# Mutating a minibinder against a MarR family regulator

The target was a DNA-binding MarR family transcriptional regulator from Actinomycetes.

Target sequence: MGLYDLFFDLTRLEMRLWDHVDGALRAETDVPLGRFEALLVLQRLGPCRILDVSRELGLTVGGTSKLIDRLETGGLCARRPNPDDRRSSLLVLTEEARVVIDRGETVVESTLQTHLGAHLSDEARRTLGAQLGSLRRAGRTART

Starting binder: SIDSRDFVGVRTEPSEGGVRVTITARIGDRQRVRTLPAPADKARRIRRARERFAPYIDNVSPGGVAVDLTAPDAARELVAIYRFIPVIEFIINE

Backbone model:
């Protein structure tokens, strides 16, 4: 198996898995995968600024702002005054967001079990995960 | 404007029977344009793909996204466009 074939398989697999997870999340939570990822970042960071989310997800500030606007319109995020800088806001999750996150995490795991996990032994899954992690870490250090 | 500069862009627009996706790469006085027609039943998925990748790109307009090749972050944004294009092709060819 040549490296181009490996690259082709990786990209096609990612496209299929992304579609399945995005579709399942929309059906079960009415939240697309991109916004769901932002919810998970907000849960992990706690109260934070748009710049913090932008940096964590690798998005532009403008792209992050629009994504947060949609979460706010949907009742999943709120802007609060920043006591340390009145010119900026802190982003906080609503109680509805916590329910959506819990449900969405179950949906994501179930969907990935069906379309990915069911085709891998436990050993194959661990080996694949370790190799992908190693490759990602190597890519980050090569930029420096 | 981005149209008068070196860029790679992806634009979607309504067309009879569906949508039209236009991929433009402009470098100096050279321009390459690739047009991909898509049927109406694929339009929703193409819009969702654009929504997926737009947050990684600074220059967003109602119909599309563009990477300014002279910008400091062009390489990172180019990764996003080069992920987006294959997703469009995947949707169209299903």
């Amino acid at each position: 198996m040549g490296l181009y074939d490996l690259f082709f398989d990786l990209t096609r697999l990612e496209m299929r898995l992304w579609d399945h997870v995005d579709g399942a999340l929309r059906a079960e939570t009415d939240v697309p995968l991109g916004r769901f990822e932002a919810l998970l970042v907000l849960q992990r960071l706690g109260p934070c600024r748009i710049l913090d989310v932008s940096r964590e997800l690798g998005l532009t500030v403008g792209g992050t702002s629009k994504l947060i606007d949609r979460l706010e319109t949907g009742g999943l995020c709120a802007r609060r005054p920043n006591p340390d800088d009145r010119r900026s806001s802190l982003l906080v999750l609503t109680e509805e967001a916590r329910v959506v996150i819990d449900r969405g995490e179950t949906v994501v795991e179930s969907t990935l079990q069906t379309h990915l996990g069911a085709h891998l032994s436990d050993e194959a899954r661990r080996t694949l995960g370790a190799q992908l992690g190693s490759l990602r870490r190597a890519g980050r250090t090569a930029r420096t | 404007s981005i149209d008068s500069r070196d860029f790679v862009g992806v634009r979607t627009e309504p067309s009879e029977g569906g949508v039209r996706v236009t991929i433009t790469a402009r470098i100096g006085d050279r321009q390459r344009v690739r047009t991909l027609p898509a049927p109406a039943d694929k339009a929703r998925r193409i819009r969702r793909a654009r929504e997926r990748f737009a947050p990684y790109i600074d220059n967003v307009s109602p119909g599309g996204v563009a990477v300014d090749l002279t910008a400091p972050d062009a390489a990172r944004e180019l990764v996003a466009i080069y992920r987006f294009i294959p997703v469009i092709e995947f949707i169209i060819n299903e």

Every structure and outcome here is a computer prediction, and none was confirmed by experiment.

1. The first candidate put R48V and E51K into the first helix of the starting binder, the initial parent. Both original residues met the target's Arg26: Arg48 lay against it despite their shared charge, and Glu51 formed a salt bridge. The pair appeared highly detrimental to predicted binding. No reliable binding arrangement emerged, perhaps because lysine turned an attraction to Arg26 into repulsion.

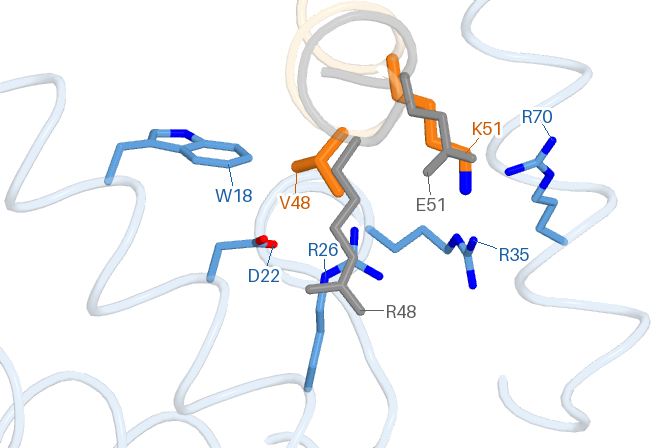
R48V and E51K overlaid on the parent's pose, with old side chains gray, new ones orange, and target residues, including Arg26, blue. Dashes in these pictures mark polar contacts in a single prediction; only those that persist from model to model count as bonds in the text.

2. Y56L replaced a tyrosine resting on the target's Gly58 and Leu59, while V87I enlarged a second-helix valine touching target Met15. In simulations of the complex, this candidate was predicted to bind less favorably than the parent. Ile87 kept the Met15 contact, but Leu56 reached only Leu59, suggesting that a broad ring covered this target loop better.

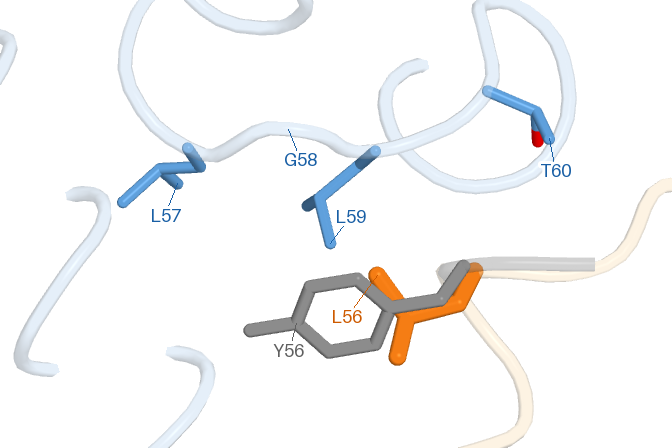
Y56L beside the target's Gly58 and Leu59.

3. Y56L returned alongside I57Y, changing both the ring on target Gly58 and Leu59 and a loop isoleucine that grazed target Thr60. The candidate was predicted to bind much worse. Its placement was uncertain, so contacts could not explain why it fell further than the previous pairing.

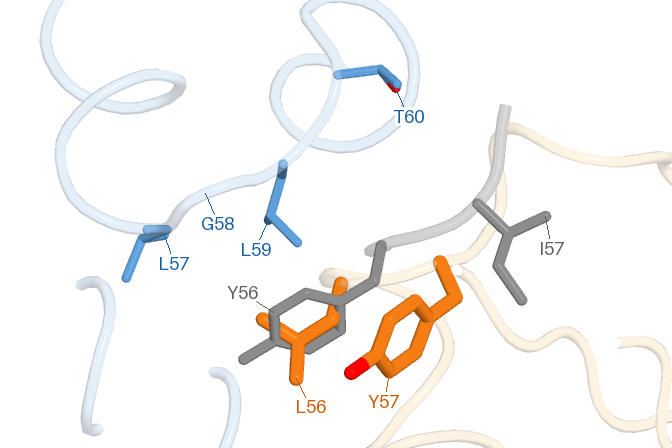
Y56L and I57Y along target residues Leu57 to Thr60.

4. R48D reversed the charge lying against target Arg26, and D58H replaced a loop aspartate resting on target Thr60. Together they appeared very harmful to modelled binding. Asp48 gained a salt bridge to Arg26 but sat near the target's negative Asp22, while His58 only brushed Thr60. Repulsion and looser packing may have outweighed the new bridge.

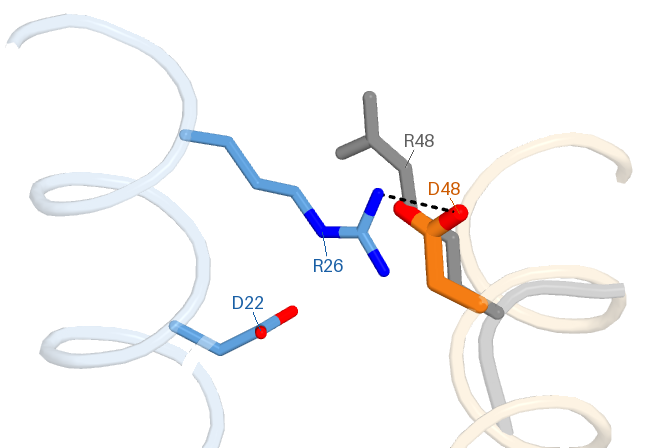
R48D with the target's Asp22 and Arg26.

5. R48L and R52V made two arginines hydrophobic. Arg48 had leaned on target Arg26, while Arg52 had paired with target Glu14 and lain against Trp18. The simulated complex was far less favorable than the parent's and had no dependable geometry. Valine offers neither arginine's charge nor its reach, which plausibly contributed.

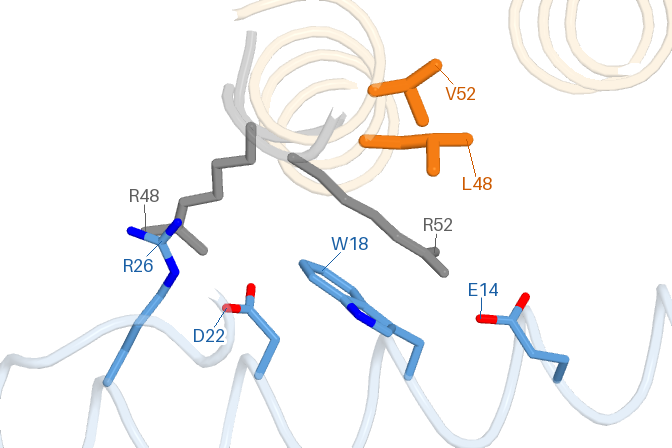
R48L and R52V overlaid on the parent's pose, near target Glu14, Trp18 and Arg26.

6. P55N came with V87T. Pro55 had nestled against the target's Leu59 and Gly63, its backbone hydrogen-bonding to Thr60, and Val87 had touched target Met15. The candidate was predicted to bind worse. Asn55 contacted target Leu59 and Leu67 without those hydrogen bonds, and Thr87 hardly reached Met15. Both polar replacements probably suited these greasy surfaces poorly.

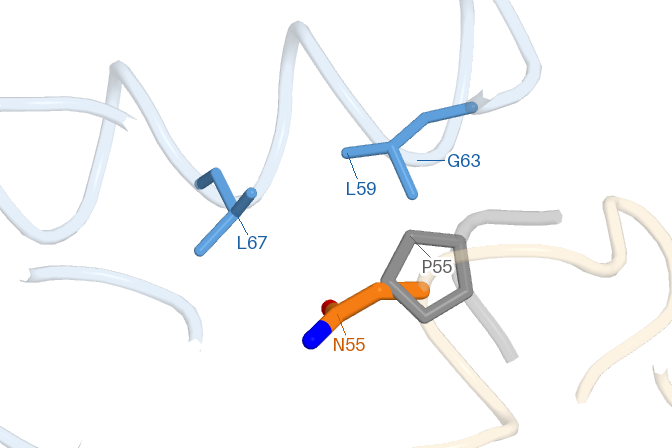
P55N among the target's Leu59, Gly63 and Leu67.

7. P55Y and Y56V changed the neighbors that together held the target's Gly58 to Thr60 loop. The mutations appeared severely detrimental to computed binding. The binder could not be placed with confidence, possibly because moving the aromatic ring back one position and losing the rigid proline spoiled the fit.

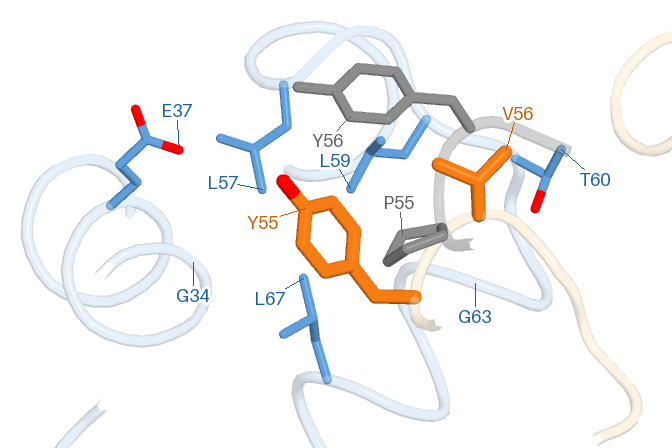
P55Y and Y56V near the target's Leu59, Thr60 and Gly63.

8. R5E and I57F altered two binder loops. Arg5 had no lasting target contact, and Ile57 only skimmed target Thr60. In simulations, the candidate was predicted to bind about as favorably as the parent, which was retained. Glu5 found no steady partner and Phe57 stayed marginal, suggesting room for a ring there but little for it to grip.

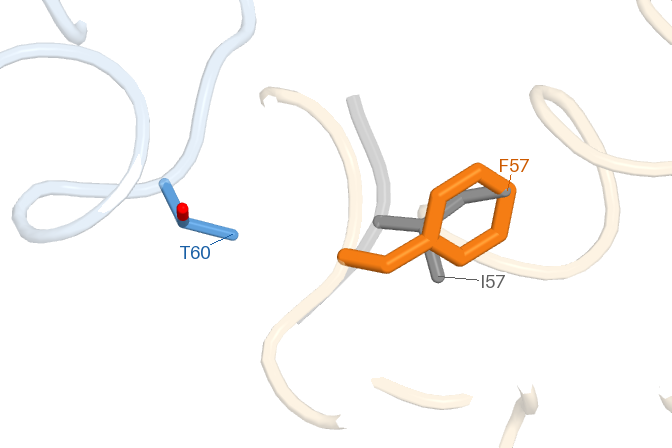
I57F next to the target's Thr60.

9. R48Y put a ring where arginine had met target Arg26, and Y56V removed the one on target Gly58 and Leu59. Predicted binding was much worse, with no well-defined complex. Both candidates carrying Y56V had now suffered badly, hinting that valine was too small, although neither tested it alone.

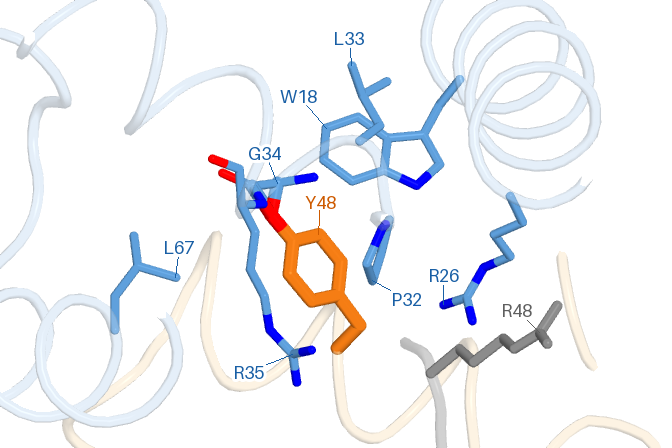
R48Y with target residues including Trp18, Arg26 and Arg35.

10. R45L and E51Q neutralized two first-helix residues that formed salt bridges, Arg45 with target Asp19 and Glu51 with target Arg26. The combination appeared strongly detrimental in the predictions. No trustworthy pose remained, consistent with these complementary charges helping to orient the helix.

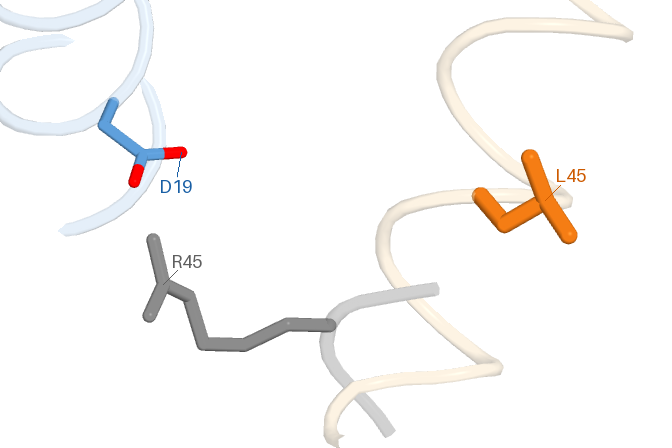
R45L overlaid on the parent's pose, beside target Asp19.

11. I57A trimmed the isoleucine that grazed target Thr60, and S61T changed a loop serine with no consistent target contact. The candidate's computed binding was less favorable than the parent's. Contacts at both positions were essentially unchanged and did not explain the drop. The binder loop's own shape may have been affected.

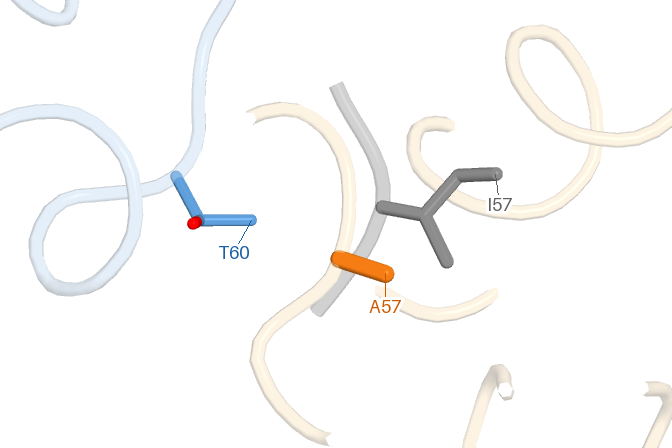
I57A beside the target's Thr60.

12. P55V replaced the proline seated on target Leu59, Thr60 and Gly63, while I57L reshaped the side chain skimming Thr60. The candidate was expected to bind far worse, and its position on the target was unresolved. Valine lacks proline's backbone-locking ring, so the hydrogen bonds to Thr60 may have become harder to form.

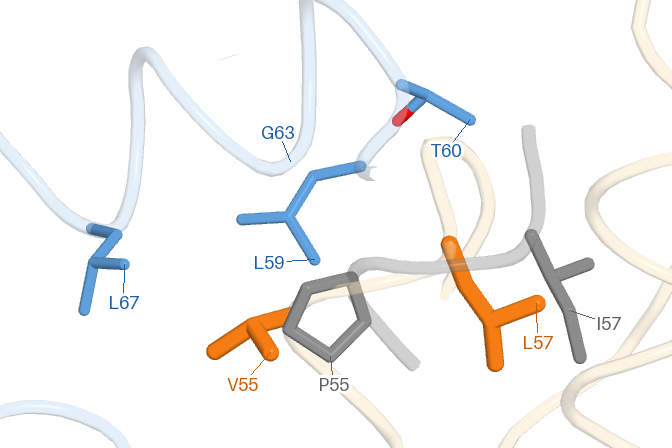
P55V and I57L near the target's Leu59, Thr60 and Gly63.

13. R48Q and P55N installed amides in place of the arginine against target Arg26 and the proline against target Leu59, Thr60 and Gly63. They appeared very damaging to predicted binding. No convincing arrangement was found, and disturbing two separate patches at once may have been too much.

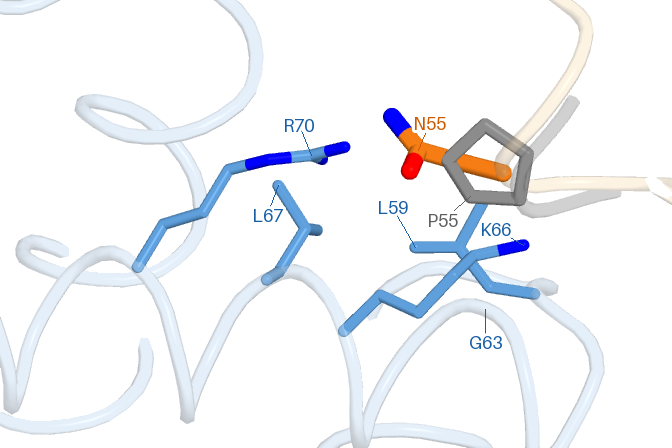
P55N with target residues including Leu59, Gly63 and Leu67.

14. V10Y enlarged a strand residue with no stable target contact, and V87A shortened the valine on target Met15. The modelled complex was less favorable than the parent's. Tyr10 gained no partner and Ala87 still touched Met15. Alanine probably covered less of the methionine, though tyrosine could also have disturbed the binder's fold.

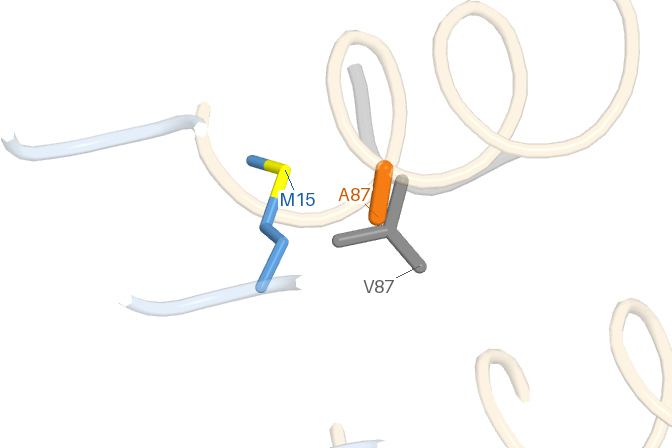
V87A against the target's Met15.

15. R48N was paired with I57A, replacing the residues that leaned on target Arg26 and brushed target Thr60. The candidate was predicted to bind worse. Asn48 lay against Arg26 and hydrogen-bonded to it, while Ala57 stayed peripheral. Elsewhere, binder Glu51 gained salt bridges to target Arg35 and Arg70, and binder Glu77 met Thr60. These additions may have reflected a shifted fit more than a tighter one.

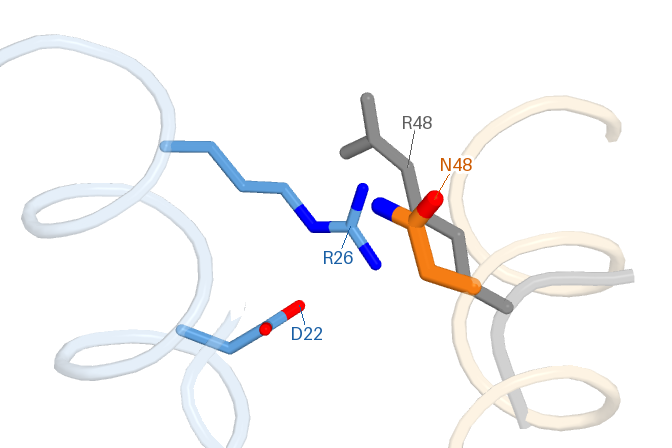
R48N with the target's Asp22 and Arg26.

16. Y56T removed the ring on target Gly58 and Leu59, and D58L made the aspartate on target Thr60 hydrophobic. The pair appeared sharply detrimental to computed binding and left the pose in doubt. Like leucine and valine before it, threonine may have been unable to replace tyrosine's flat surface.

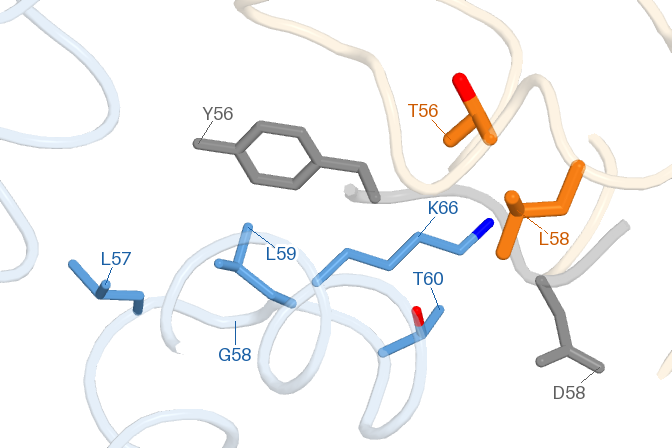
Y56T and D58L overlaid on the parent's pose, along target Leu57 to Thr60.

17. Q31E added a negative charge at a strand position without steady target contact, and F90I replaced a second-helix ring touching target Arg12, Met15 and Arg16. In simulations, this candidate was predicted to bind more favorably, and it became the parent. Glu31 made no lasting contact and Ile90 touched only Met15, so the contacts offered no clear explanation. A compact hydrophobic group may have fitted better, or the added charge may have helped indirectly.

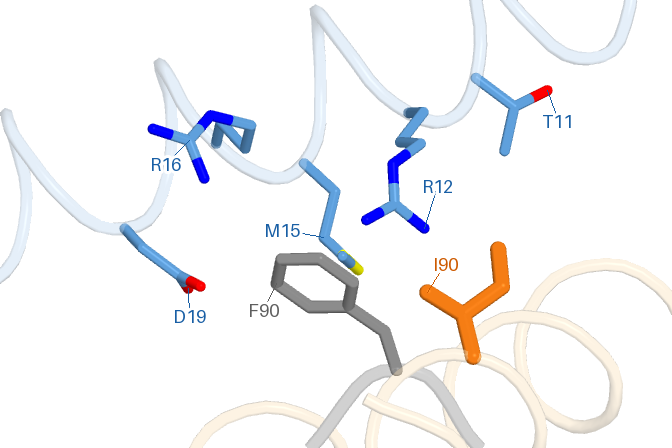
F90I near the target's Arg12, Met15 and Arg16.

18. On the new parent, R52L replaced the arginine engaging target Glu14 and Trp18, and E94Y replaced the terminal glutamate, which formed a salt bridge with target Arg12. The candidate was predicted to bind much worse, with no settled placement. Losing two charge pairs was a likely cause, since leucine and tyrosine could restore neither.

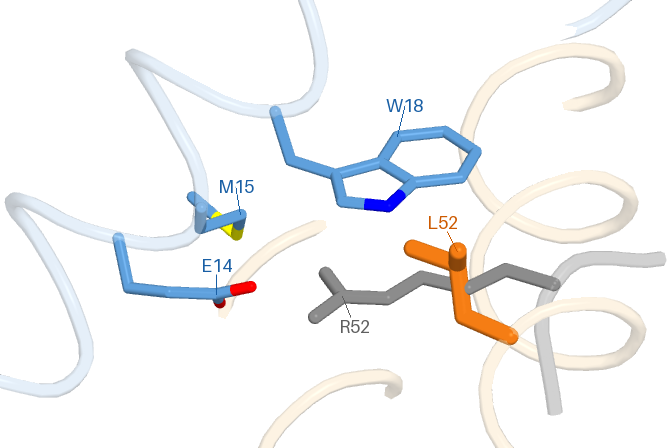
R52L overlaid on the parent's pose, near target Glu14, Met15 and Trp18.

19. Y82F and P86Q changed two second-helix residues, neither in steady contact with the target. They appeared highly beneficial to predicted binding and were kept. Phe82 still had no regular partner and Gln86 just grazed target Thr11. However, binder Arg83 gained a hydrogen bond to Thr11's backbone and a salt bridge to target Glu14, while binder Asp58 lost a hydrogen bond to target Thr60. Proline interrupts a helix's hydrogen bonding, so replacing it may have repositioned Arg83, though Y82F could share the credit.

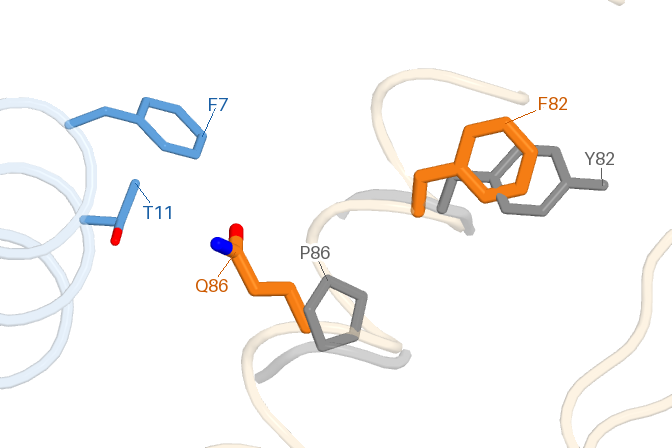
P86Q and Y82F with the target's Phe7 and Thr11.

The best design was candidate 19, which carried Q31E, Y82F, P86Q and F90I and was predicted to bind far better than the starting binder.

Final binder: SIDSRDFVGVRTEPSEGGVRVTITARIGDRERVRTLPAPADKARRIRRARERFAPYIDNVSPGGVAVDLTAPDAARELVAIFRFIQVIEIIINE

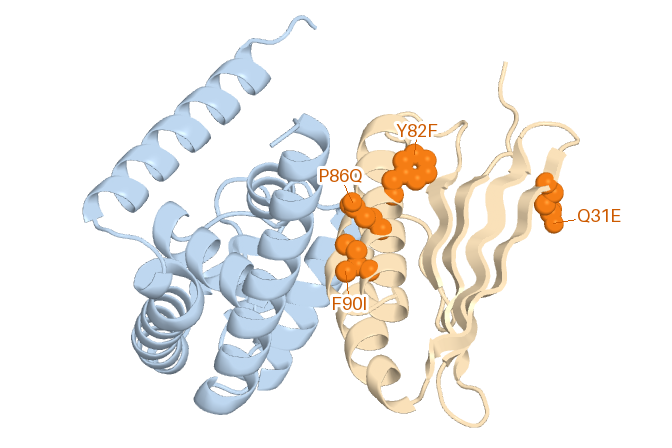
The final complex, with the target pale blue, the binder pale orange, and the Q31E, Y82F, P86Q and F90I side chains as orange spheres.

## What this target wants from a binder

The predictions favored a first helix with long, charged side chains: Arg45 for target Asp19, Glu51 for target Arg26, and Arg52 for target Glu14 and Trp18. Binder Arg48 looked mismatched beside Arg26, yet every candidate replacing it lost ground. Against the target's Gly58 to Thr60 loop, they favored a rigid Pro55, with its backbone hydrogen bonds, and an aromatic Tyr56.

On the second helix, the preferred design placed medium-sized hydrophobic residues, Val87 and Ile90, on target Met15, with Ile90 also reaching target Arg12 in the final complex. Its Arg83 engaged target Thr11 and Glu14, with Phe82 and Gln86 nearby, so positions beside the interface deserve attention too.

The predictions argued against removing the first helix's salt bridges, replacing Pro55, shrinking Tyr56, trimming Ile57 to alanine, or making Val87 smaller or polar. Because mutations always came in pairs, each single-position preference remains an inference.